Researcher: Which surface does this 64-residue minibinder cover? Its target is a nucleotidase from Nitrososphaerota, possibly one domain of it.

Target sequence: MNIPGPTKTFALDFDSVLADTMVIWVKEYNERHHTNITKNDIYAWDISKILPITPEEISKLFNYVWEYRWQEIPPCEPNQNRTIENIHESGFRISILTRRERPTVSYVARWLDHHDVFSDDLIFVYDAMPKSEYPFDFILDDSPINLIDVTAPKIGILFDQPWNKDFQWPLRIKSLQNAPGIVLGEDKKII

Starting binder: MSYSDELEIVEILLDELAEEVSDSSSRKTFEFNIGGLQIEVTVRPSDDGDDSSFRIVALRIRRR

The predicted pose of the binder on its target:
């Protein structure tokens, strides 16, 4: 009889990994500014270098979208809950690790319930502490800033988005459906 | 059952806890159990010099 090893944790970001927040962000922007941009026009991390909008206005619009339009925000892809459940049933804890402002927190929970997305942990980070300092073995995130500090034995996986196309990273996936091949394959490589 | 109802209760408790917690020197984590959820709140002292004040820096919601 063997003793189970420590439970591994698969962490994933919320915005632009699970919830396709920028689809509705750009829609609200277009309505306010009488423009016709799309998510694909957001080709850099710093939106203020693409659009005539301040960082403060970017944040206010993000909060507005979550407070007033969260029900319109689609999942980034269909069947996310099936993929997450597959990883979980293989022995992982599922941790949603997201940085956001406190007033929008309840809308994340509502969105997850609406889309039937399972997690063992839902972690909201309000300070500047790097995500790399939180407990996980794998993290899936669309932000290069959240991945640059992730080093062995932790594994960072970049979720492909228009704003990170120029960032070089060894593990880039275009769909959550590709995550099991990475995390379960790594798990099956018993050393 | 949904996260939304339990999270609404958590937000009320966090607001009351933020007013009542001591002025300890660094990060503290407090635990609550509400319904099927275990909730951890991490706080740290405010930078504005009021030792009785603090701010919430993380919230962790876990299933039992």
């Amino acid at each position: 009889m063997n003793i189970p090893g420590p439970t591994k944790t698969f962490a994933l970001d919320f915005d632009s990994v699970l919830a396709d927040t920028m689809v509705i962000w750009v829609k609200e922007y277009n309505e306010r500014h009488h423009t016709n941009i799309t998510k694909n026009d957001i080709y850099a991390w710093d939106i203020s270098k693409i659009l005539p909008i301040t960082p403060e206005e970017i944040s206010k619009l993000f909060n507005y979208v979550w407070e007033y339009r969260w029900q319109e925000i689609p999942p980034c892809e269909p069947n996310q809950n099936r993929t997450i459940e597959n990883i979980h049933e293989s022995g992982f804890r599922i941790s949603i690790l997201t940085r956001r402002e406190r007033p929008t927190v309840s809308y994340v929970a509502r969105w997850l319930d609406h889309h039937d997305v399972f997690s063992d942990d839902l972690i909201f980070v309000y300070d500047a502490m790097p995500k790399s300092e939180y407990p996980f073995d794998f993290i899936l995130d669309d932000s290069p800033i959240n991945l640059i500090d992730v080093t062995a034995p932790k594994i960072g996986i970049l979720f492909d988005q228009p704003w990170n196309k120029d960032f070089q990273w060894p593990l880039r996936i275009k769909s959550l459906q590709n995550a099991p091949g990475i995390v379960l394959g790594e798990d099956k490589k018993i050393i | 059952m949904s996260y939304s109802d339990e999270l609404e209760i958590v937000e009320i408790l966090l607001d009351e806890l933020a007013e009542e917690v001591s002025d300890s020197s660094s990060r503290k984590t407090f635990e609550f159990n509400i319904g099927g959820l275990q909730i951890e709140v991490t706080v740290r002292p405010s930078d504005d010099g009021d030792d009785s004040s603090f701010r919430i820096v993380a919230l962790r919601i876990r299933r039992r």

Modeller: It covers an exposed strand, a neighbouring helix and nearby loops. The binder's third strand pairs with the target strand, while its helix lies against the target helix. All structures and binding outcomes here are computational estimates, and none has been measured.

Researcher: What do Ser4Ala and Ile9Arg do in the binder's helix?

Modeller: Ser4 touches target Arg110 and hydrogen-bonds to Asp113, while Ile9 has no lasting contact. The mutant ranks better and becomes the parent, the design that subsequent mutations build on. Ala4 keeps the Arg110 contact without the hydrogen bonds, Arg9 stays off the target, and binder Leu14 reaches target Arg102. The helix may sit better, through either mutation.

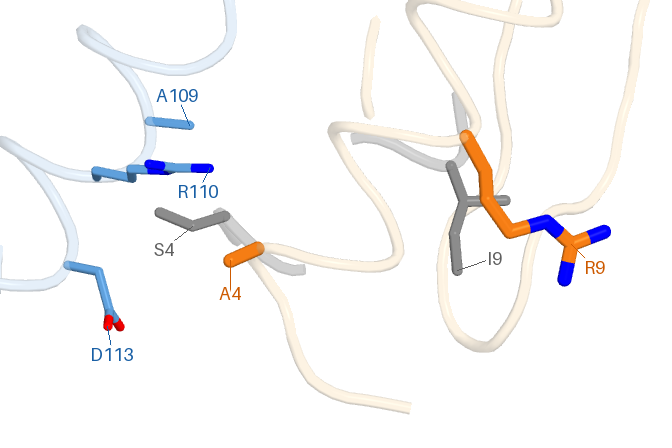
Ser4Ala and Ile9Arg with target Arg110 and Asp113, showing old side chains in gray, new ones in orange and target residues in blue. Each close-up shows one of several predicted models, with close polar atoms joined by dashes; the discussion ignores those that don't recur across predictions.

Researcher: What about Tyr3Gly with Leu59Tyr?

Modeller: Helix residue Tyr3 rests against target Ala109 and Asp113, and strand residue Leu59 against target Val105, Phe124 and Tyr126. Predicted binding is reduced. Gly3 makes no lasting contact, and Tyr59 keeps the strand pairing but loses Val105. Either loss of packing could matter.

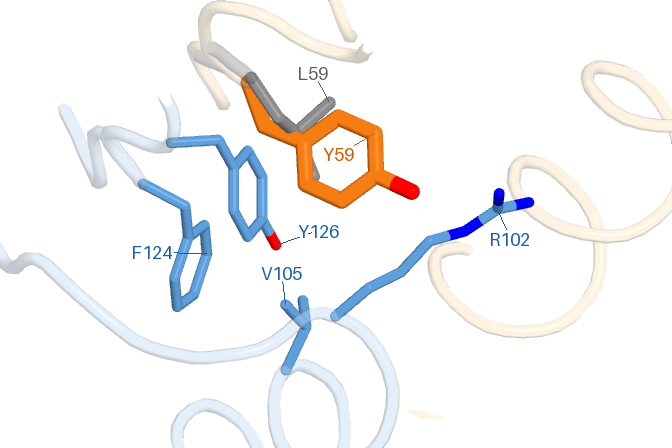
Leu59Tyr with target Val105, Phe124 and Tyr126.

Researcher: And Arg44Lys with Ile56Leu?

Modeller: Arg44, on the second strand, grazes target Asp127, and Ile56, on the third, touches target Tyr126. This mutant ranks worse. Lys44 leaves the target, while Leu56 keeps Tyr126 and adds Arg102. The contacts offer no clear explanation.

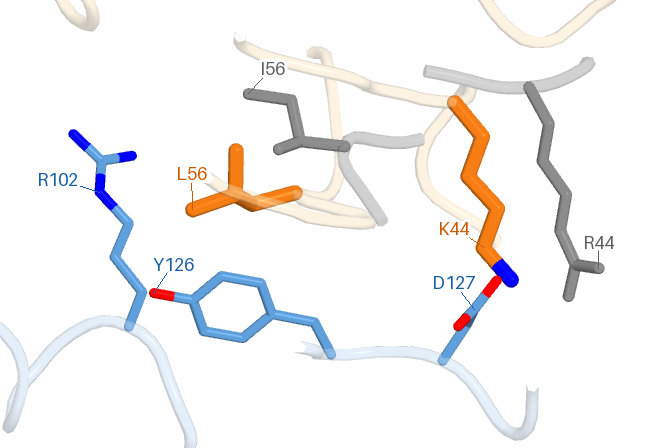
Ile56Leu and Arg44Lys with target Arg102, Tyr126 and Asp127.

Researcher: How do Val57Arg and Ala58Phe fare on the pairing strand?

Modeller: Val57 shares a backbone hydrogen bond with target Tyr126 and touches Asp127; Ala58 brushes target Phe124, Tyr126 and Tyr134. Predicted binding is essentially unchanged, so the parent stays. Arg57 forms a salt bridge with target Glu133, and Phe58 meets target Ile123, Met129 and Tyr134. Binder Arg60 loses its bridge to target Asp121, perhaps offsetting these gains.

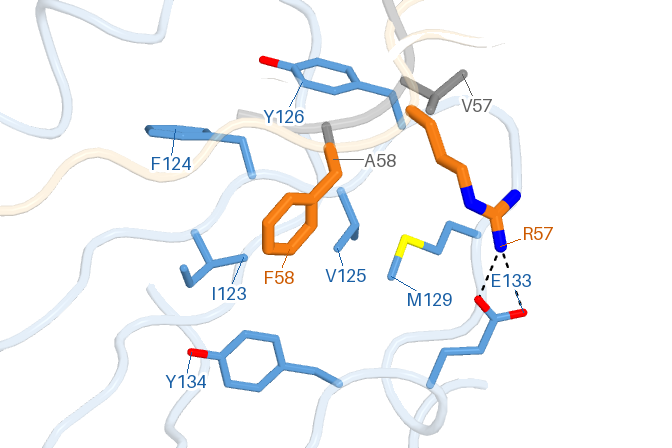
Val57Arg and Ala58Phe with target Ile123, Met129, Glu133 and Tyr134.

Researcher: What happens with Arg44Glu and Ile61Leu?

Modeller: Arg44 grazes target Asp127, and Ile61 pairs its backbone with target Leu122. The mutant is expected to be a much stronger binder and becomes the parent. Leu61 adds packing against Leu122, and binder Tyr3 gains hydrogen bonds to target Ser119 and Asp121. Glu44 sits near the similarly charged Asp127, so leucine's fit seems the likelier cause, though neither mutation is isolated.

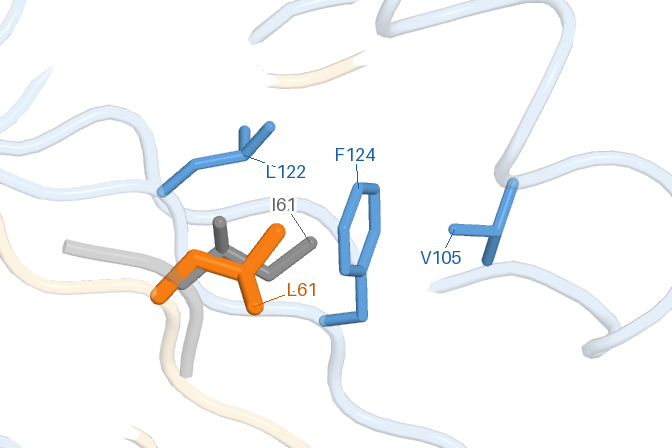
Ile61Leu with target Val105, Leu122 and Phe124.

Researcher: And Tyr3Phe with Leu61Gln?

Modeller: Tyr3 makes those hydrogen bonds, and both residues touch target Leu122. The modelled interaction gets far weaker. The binder cannot be placed reliably, so its contacts are unknown. A polar glutamine in a hydrophobic spot is a plausible cause.

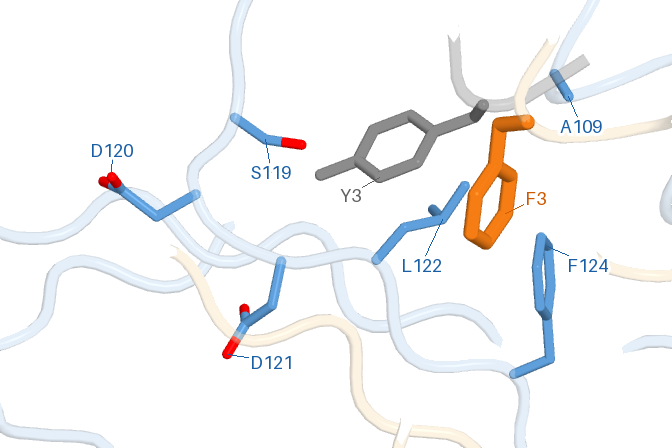
Tyr3Phe, overlaid on the parent's pose, with target Ser119, Asp121 and Leu122.

Researcher: What about Asp15Leu with Ala58Val?

Modeller: Helix residue Asp15 forms a salt bridge with target Arg102, and Ala58 brushes the target's aromatic rings. Predicted binding is greatly reduced. Val58 touches target Tyr134, but Leu15 has no lasting contact, and binder Glu11 and Leu14 also lose Arg102. Releasing that arginine may be costly, as may the bulkier valine.

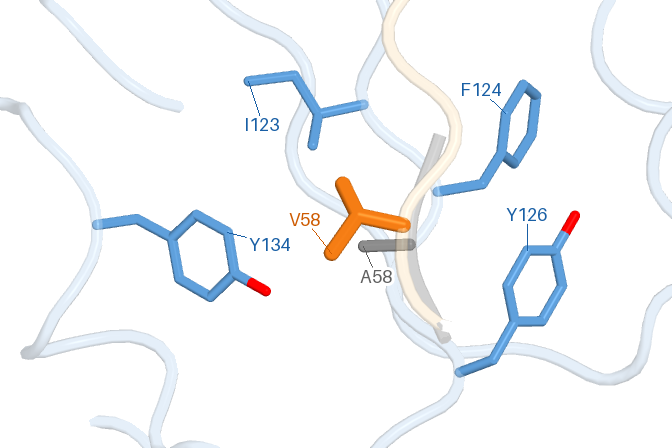
Ala58Val with target Phe124, Tyr126 and Tyr134.

Researcher: How about Ser2Asn with Glu11Phe?

Modeller: Ser2, just before the helix, grazes target Asp113, and Glu11, within it, bridges to target Arg102. This ranks far worse. Asn2 remains marginal, while Phe11 lies against target Arg102 and Val105. That packing apparently cannot replace the charge pair.

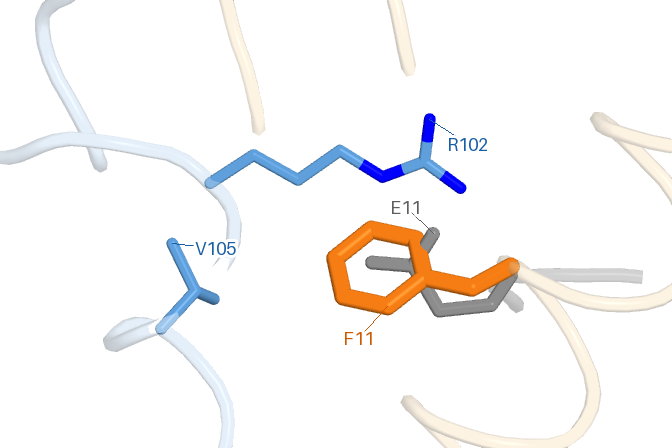
Glu11Phe with target Arg102 and Val105.

Researcher: And Ala58Val with Leu59Gly?

Modeller: Ala58 makes only light contacts, whereas Leu59 lies against target Phe124 and Tyr126. The pair is predicted to be very damaging, and no reliable bound arrangement emerges. Glycine removes a hydrophobic side chain and may loosen the strand, although Val58 could contribute.

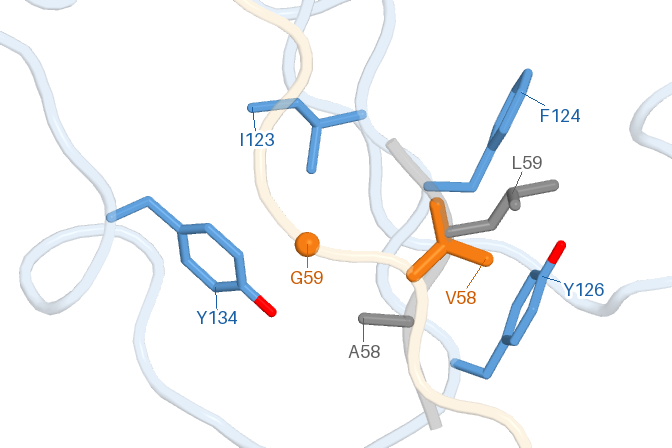
Leu59Gly and Ala58Val, overlaid on the parent's pose, with target Phe124, Tyr126 and Tyr134.

Researcher: What if Leu59Gly comes with Arg62Glu?

Modeller: Leu59 covers those same rings, and Arg62, further along the strand, touches target Asp121 near the positive Arg93. The modelled interaction gets much weaker. Gly59 keeps only its backbone bond to target Phe124, and Glu62 bridges to Arg93 but sits beside the negative Asp121. Both Gly59 mutants suggest that the leucine matters, without isolating it.

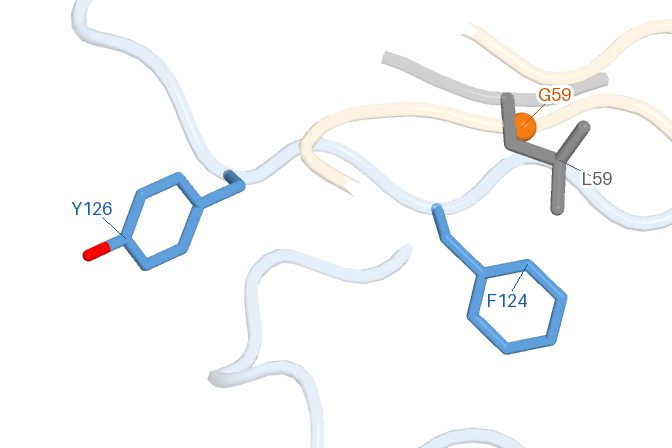
Leu59Gly with target Phe124 and Tyr126.

Researcher: What do Tyr3Leu and Ile56Met do?

Modeller: Tyr3 engages target Ser119, Asp121 and Leu122, and Ile56 touches target Tyr126. A far weaker binder is expected. Met56 adds contact with target Arg102, but Leu3 has no lasting partner, perhaps because it cannot fill the ring's place.

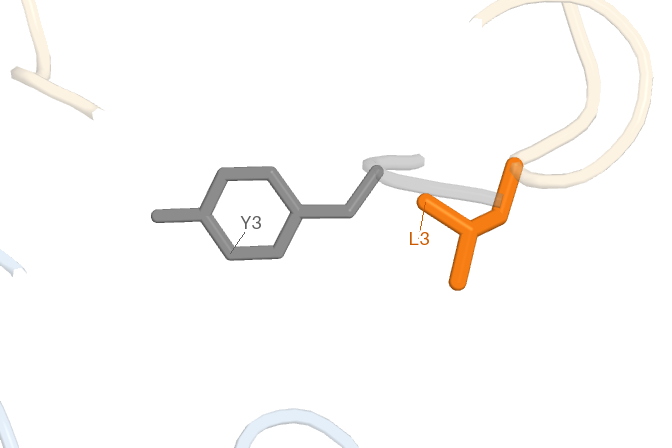
Tyr3Leu, with the parent overlaid on the mutant's pose and no target residue close enough to draw.

Researcher: And Tyr3Gln with Glu11Gln?

Modeller: Tyr3 holds the target's Ser119 region, and Glu11 pairs with target Arg102. Predicted binding is sharply reduced. Gln3 only skims target Asp113, and Gln11 loses contact. The helix probably gives up two anchors, a ring and a charge.

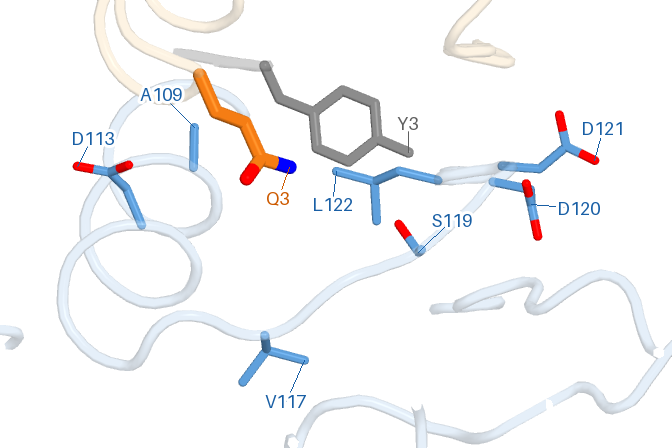
Tyr3Gln with target Asp113, Ser119, Asp121 and Leu122.

Researcher: What about Leu7Asn with Glu11Ile?

Modeller: Helix residue Leu7 touches target Val105, one turn from Glu11's salt bridge. The mutant ranks far worse. Asn7 meets target Ser106 and Ala109 instead, and Ile11 just grazes Ser106. Losing hydrophobic contact and losing the bridge to target Arg102 may both contribute.

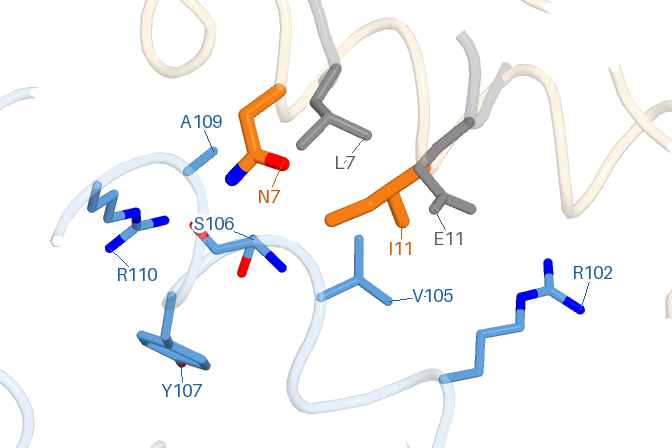
Leu7Asn and Glu11Ile with target Arg102, Val105, Ser106 and Ala109.

Researcher: How do Ala4Asp and Arg55Asn fare?

Modeller: Ala4 sits against target Ala109 and Arg110, while strand residue Arg55 has no lasting contact. Together they are predicted to be highly damaging. Asn55 stays off the target and Asp4 gains a salt bridge with Arg110, but binder Tyr3 loses its hydrogen bonds. The larger, charged residue may shift the start of the helix.

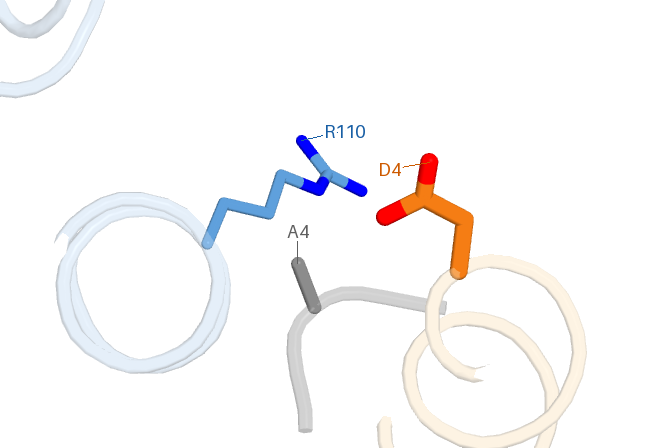
Ala4Asp with target Arg110, the parent overlaid on the mutant's pose.

Researcher: And Leu14Val with Ala18Leu?

Modeller: Both lie on the helix, where Leu14 touches target Arg102 and Ala18 has no lasting contact. Predicted binding is improved, making this mutant the parent. Val14 and Leu18 each brush Arg102, and binder Ile56 now rests against it. Redistributing the bulk may accommodate that arginine better.

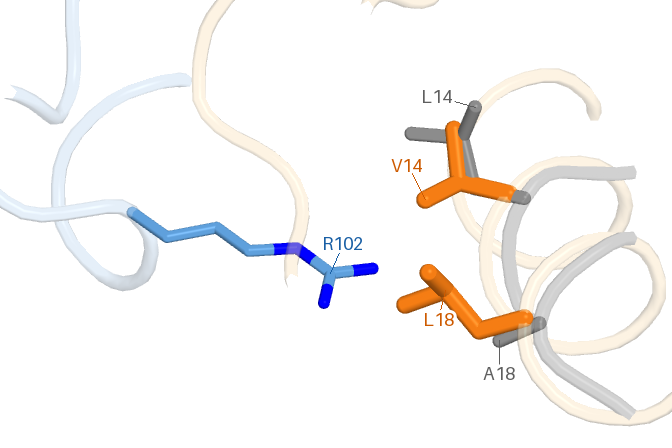
Leu14Val and Ala18Leu with target Arg102.

Researcher: What about Leu61Ile with Arg62Gln?

Modeller: Leu61 pairs with target Leu122 and, in this parent, touches Phe124; Arg62 touches target Asp121. This ranks far worse. The new residues keep those contacts, but binder Tyr3 loses its bonds to target Ser119, and binder Leu7 leaves target Val105. Isoleucine's branching near the backbone may displace the helix, consistent with the earlier gain involving Ile61Leu.

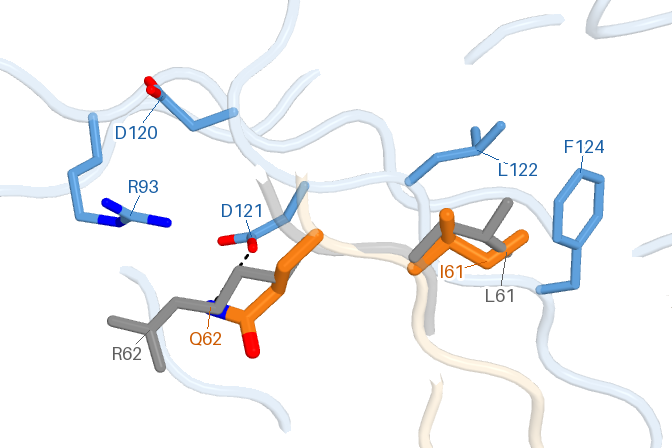
Leu61Ile and Arg62Gln with target Arg93, Asp121, Leu122 and Phe124.

Researcher: And Leu7Trp with Val57His?

Modeller: Leu7 touches target Val105 and Ser106, and Val57 lies along target Tyr126 and Asp127. The modelled interaction gets much weaker. Trp7 reaches target Phe124 and His57 hydrogen-bonds to Asp127, but binder Arg27 loses its bridge to Asp127, and binder Leu59 loses Tyr126. The larger rings may crowd out existing contacts.

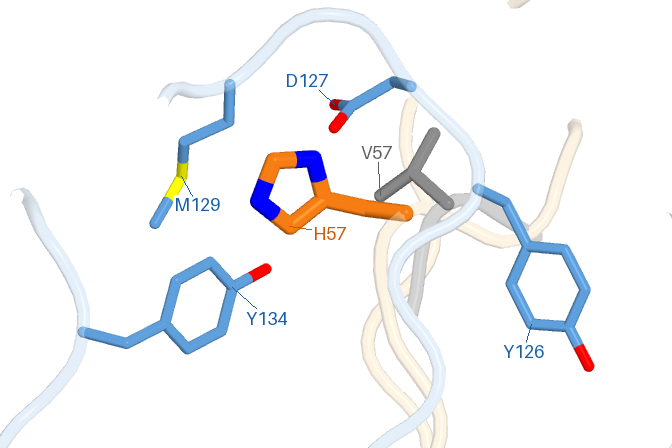
Val57His with target Tyr126, Asp127 and Met129.

Researcher: What do Tyr3Phe and Val57Ala do?

Modeller: Tyr3 hydrogen-bonds to target Ser119 and Asp121 and touches Leu122; Val57 pairs with target Tyr126. The mutations are predicted to be tolerated, ranking about level, so the parent stays. Phe3 lies against Asp121 and Leu122 without the hydrogen bonds, and Ala57 keeps the pairing. The ring seems more important than its hydroxyl, which points to Leu61Gln in the earlier Tyr3Phe mutant.

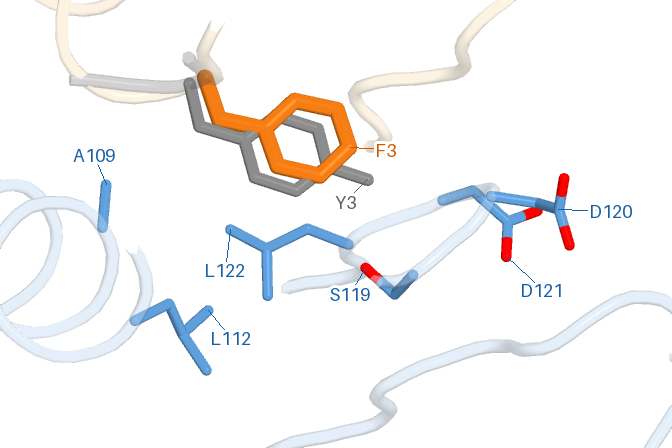
Tyr3Phe with target Ser119, Asp121 and Leu122.

Researcher: Which design ranks best overall?

Modeller: The one carrying Ser4Ala, Ile9Arg, Leu14Val, Ala18Leu, Arg44Glu and Ile61Leu. It ranks far better than the start, with a confidently predicted interface.

Its sequence is: MSYADELERVEILVDELLEEVSDSSSRKTFEFNIGGLQIEVTVEPSDDGDDSSFRIVALRLRRR

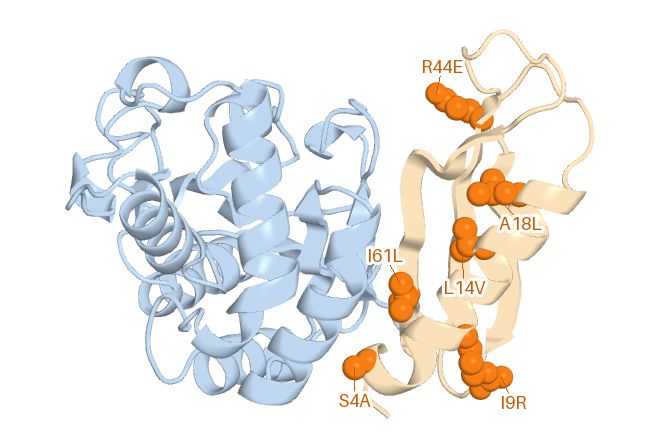
The final complex, with the target pale blue, the binder pale orange and side chains that differ from the start as orange spheres.

Researcher: So what does this target want from a binder?

Modeller: The mutations come in pairs, so individual preferences are inferences. The predictions favor a strand whose backbone at positions 57, 59, 61 and 63 pairs with target Tyr126, Phe124, Leu122 and Asp120. Leucine suits both 59 and 61, against the target's hydrophobic side chains, while 57 accepts valine, alanine or arginine.

On the binder's helix, they favor an aromatic ring at 3, a small alanine at 4, leucine at 7 and acidic residues at 11 and 15 for target Arg102, with valine at 14 and leucine at 18 nearby. They disfavor glycine at 59, glutamine or isoleucine at 61, removing the ring or those acids, and adding bulk or salt bridges at the expense of existing contacts.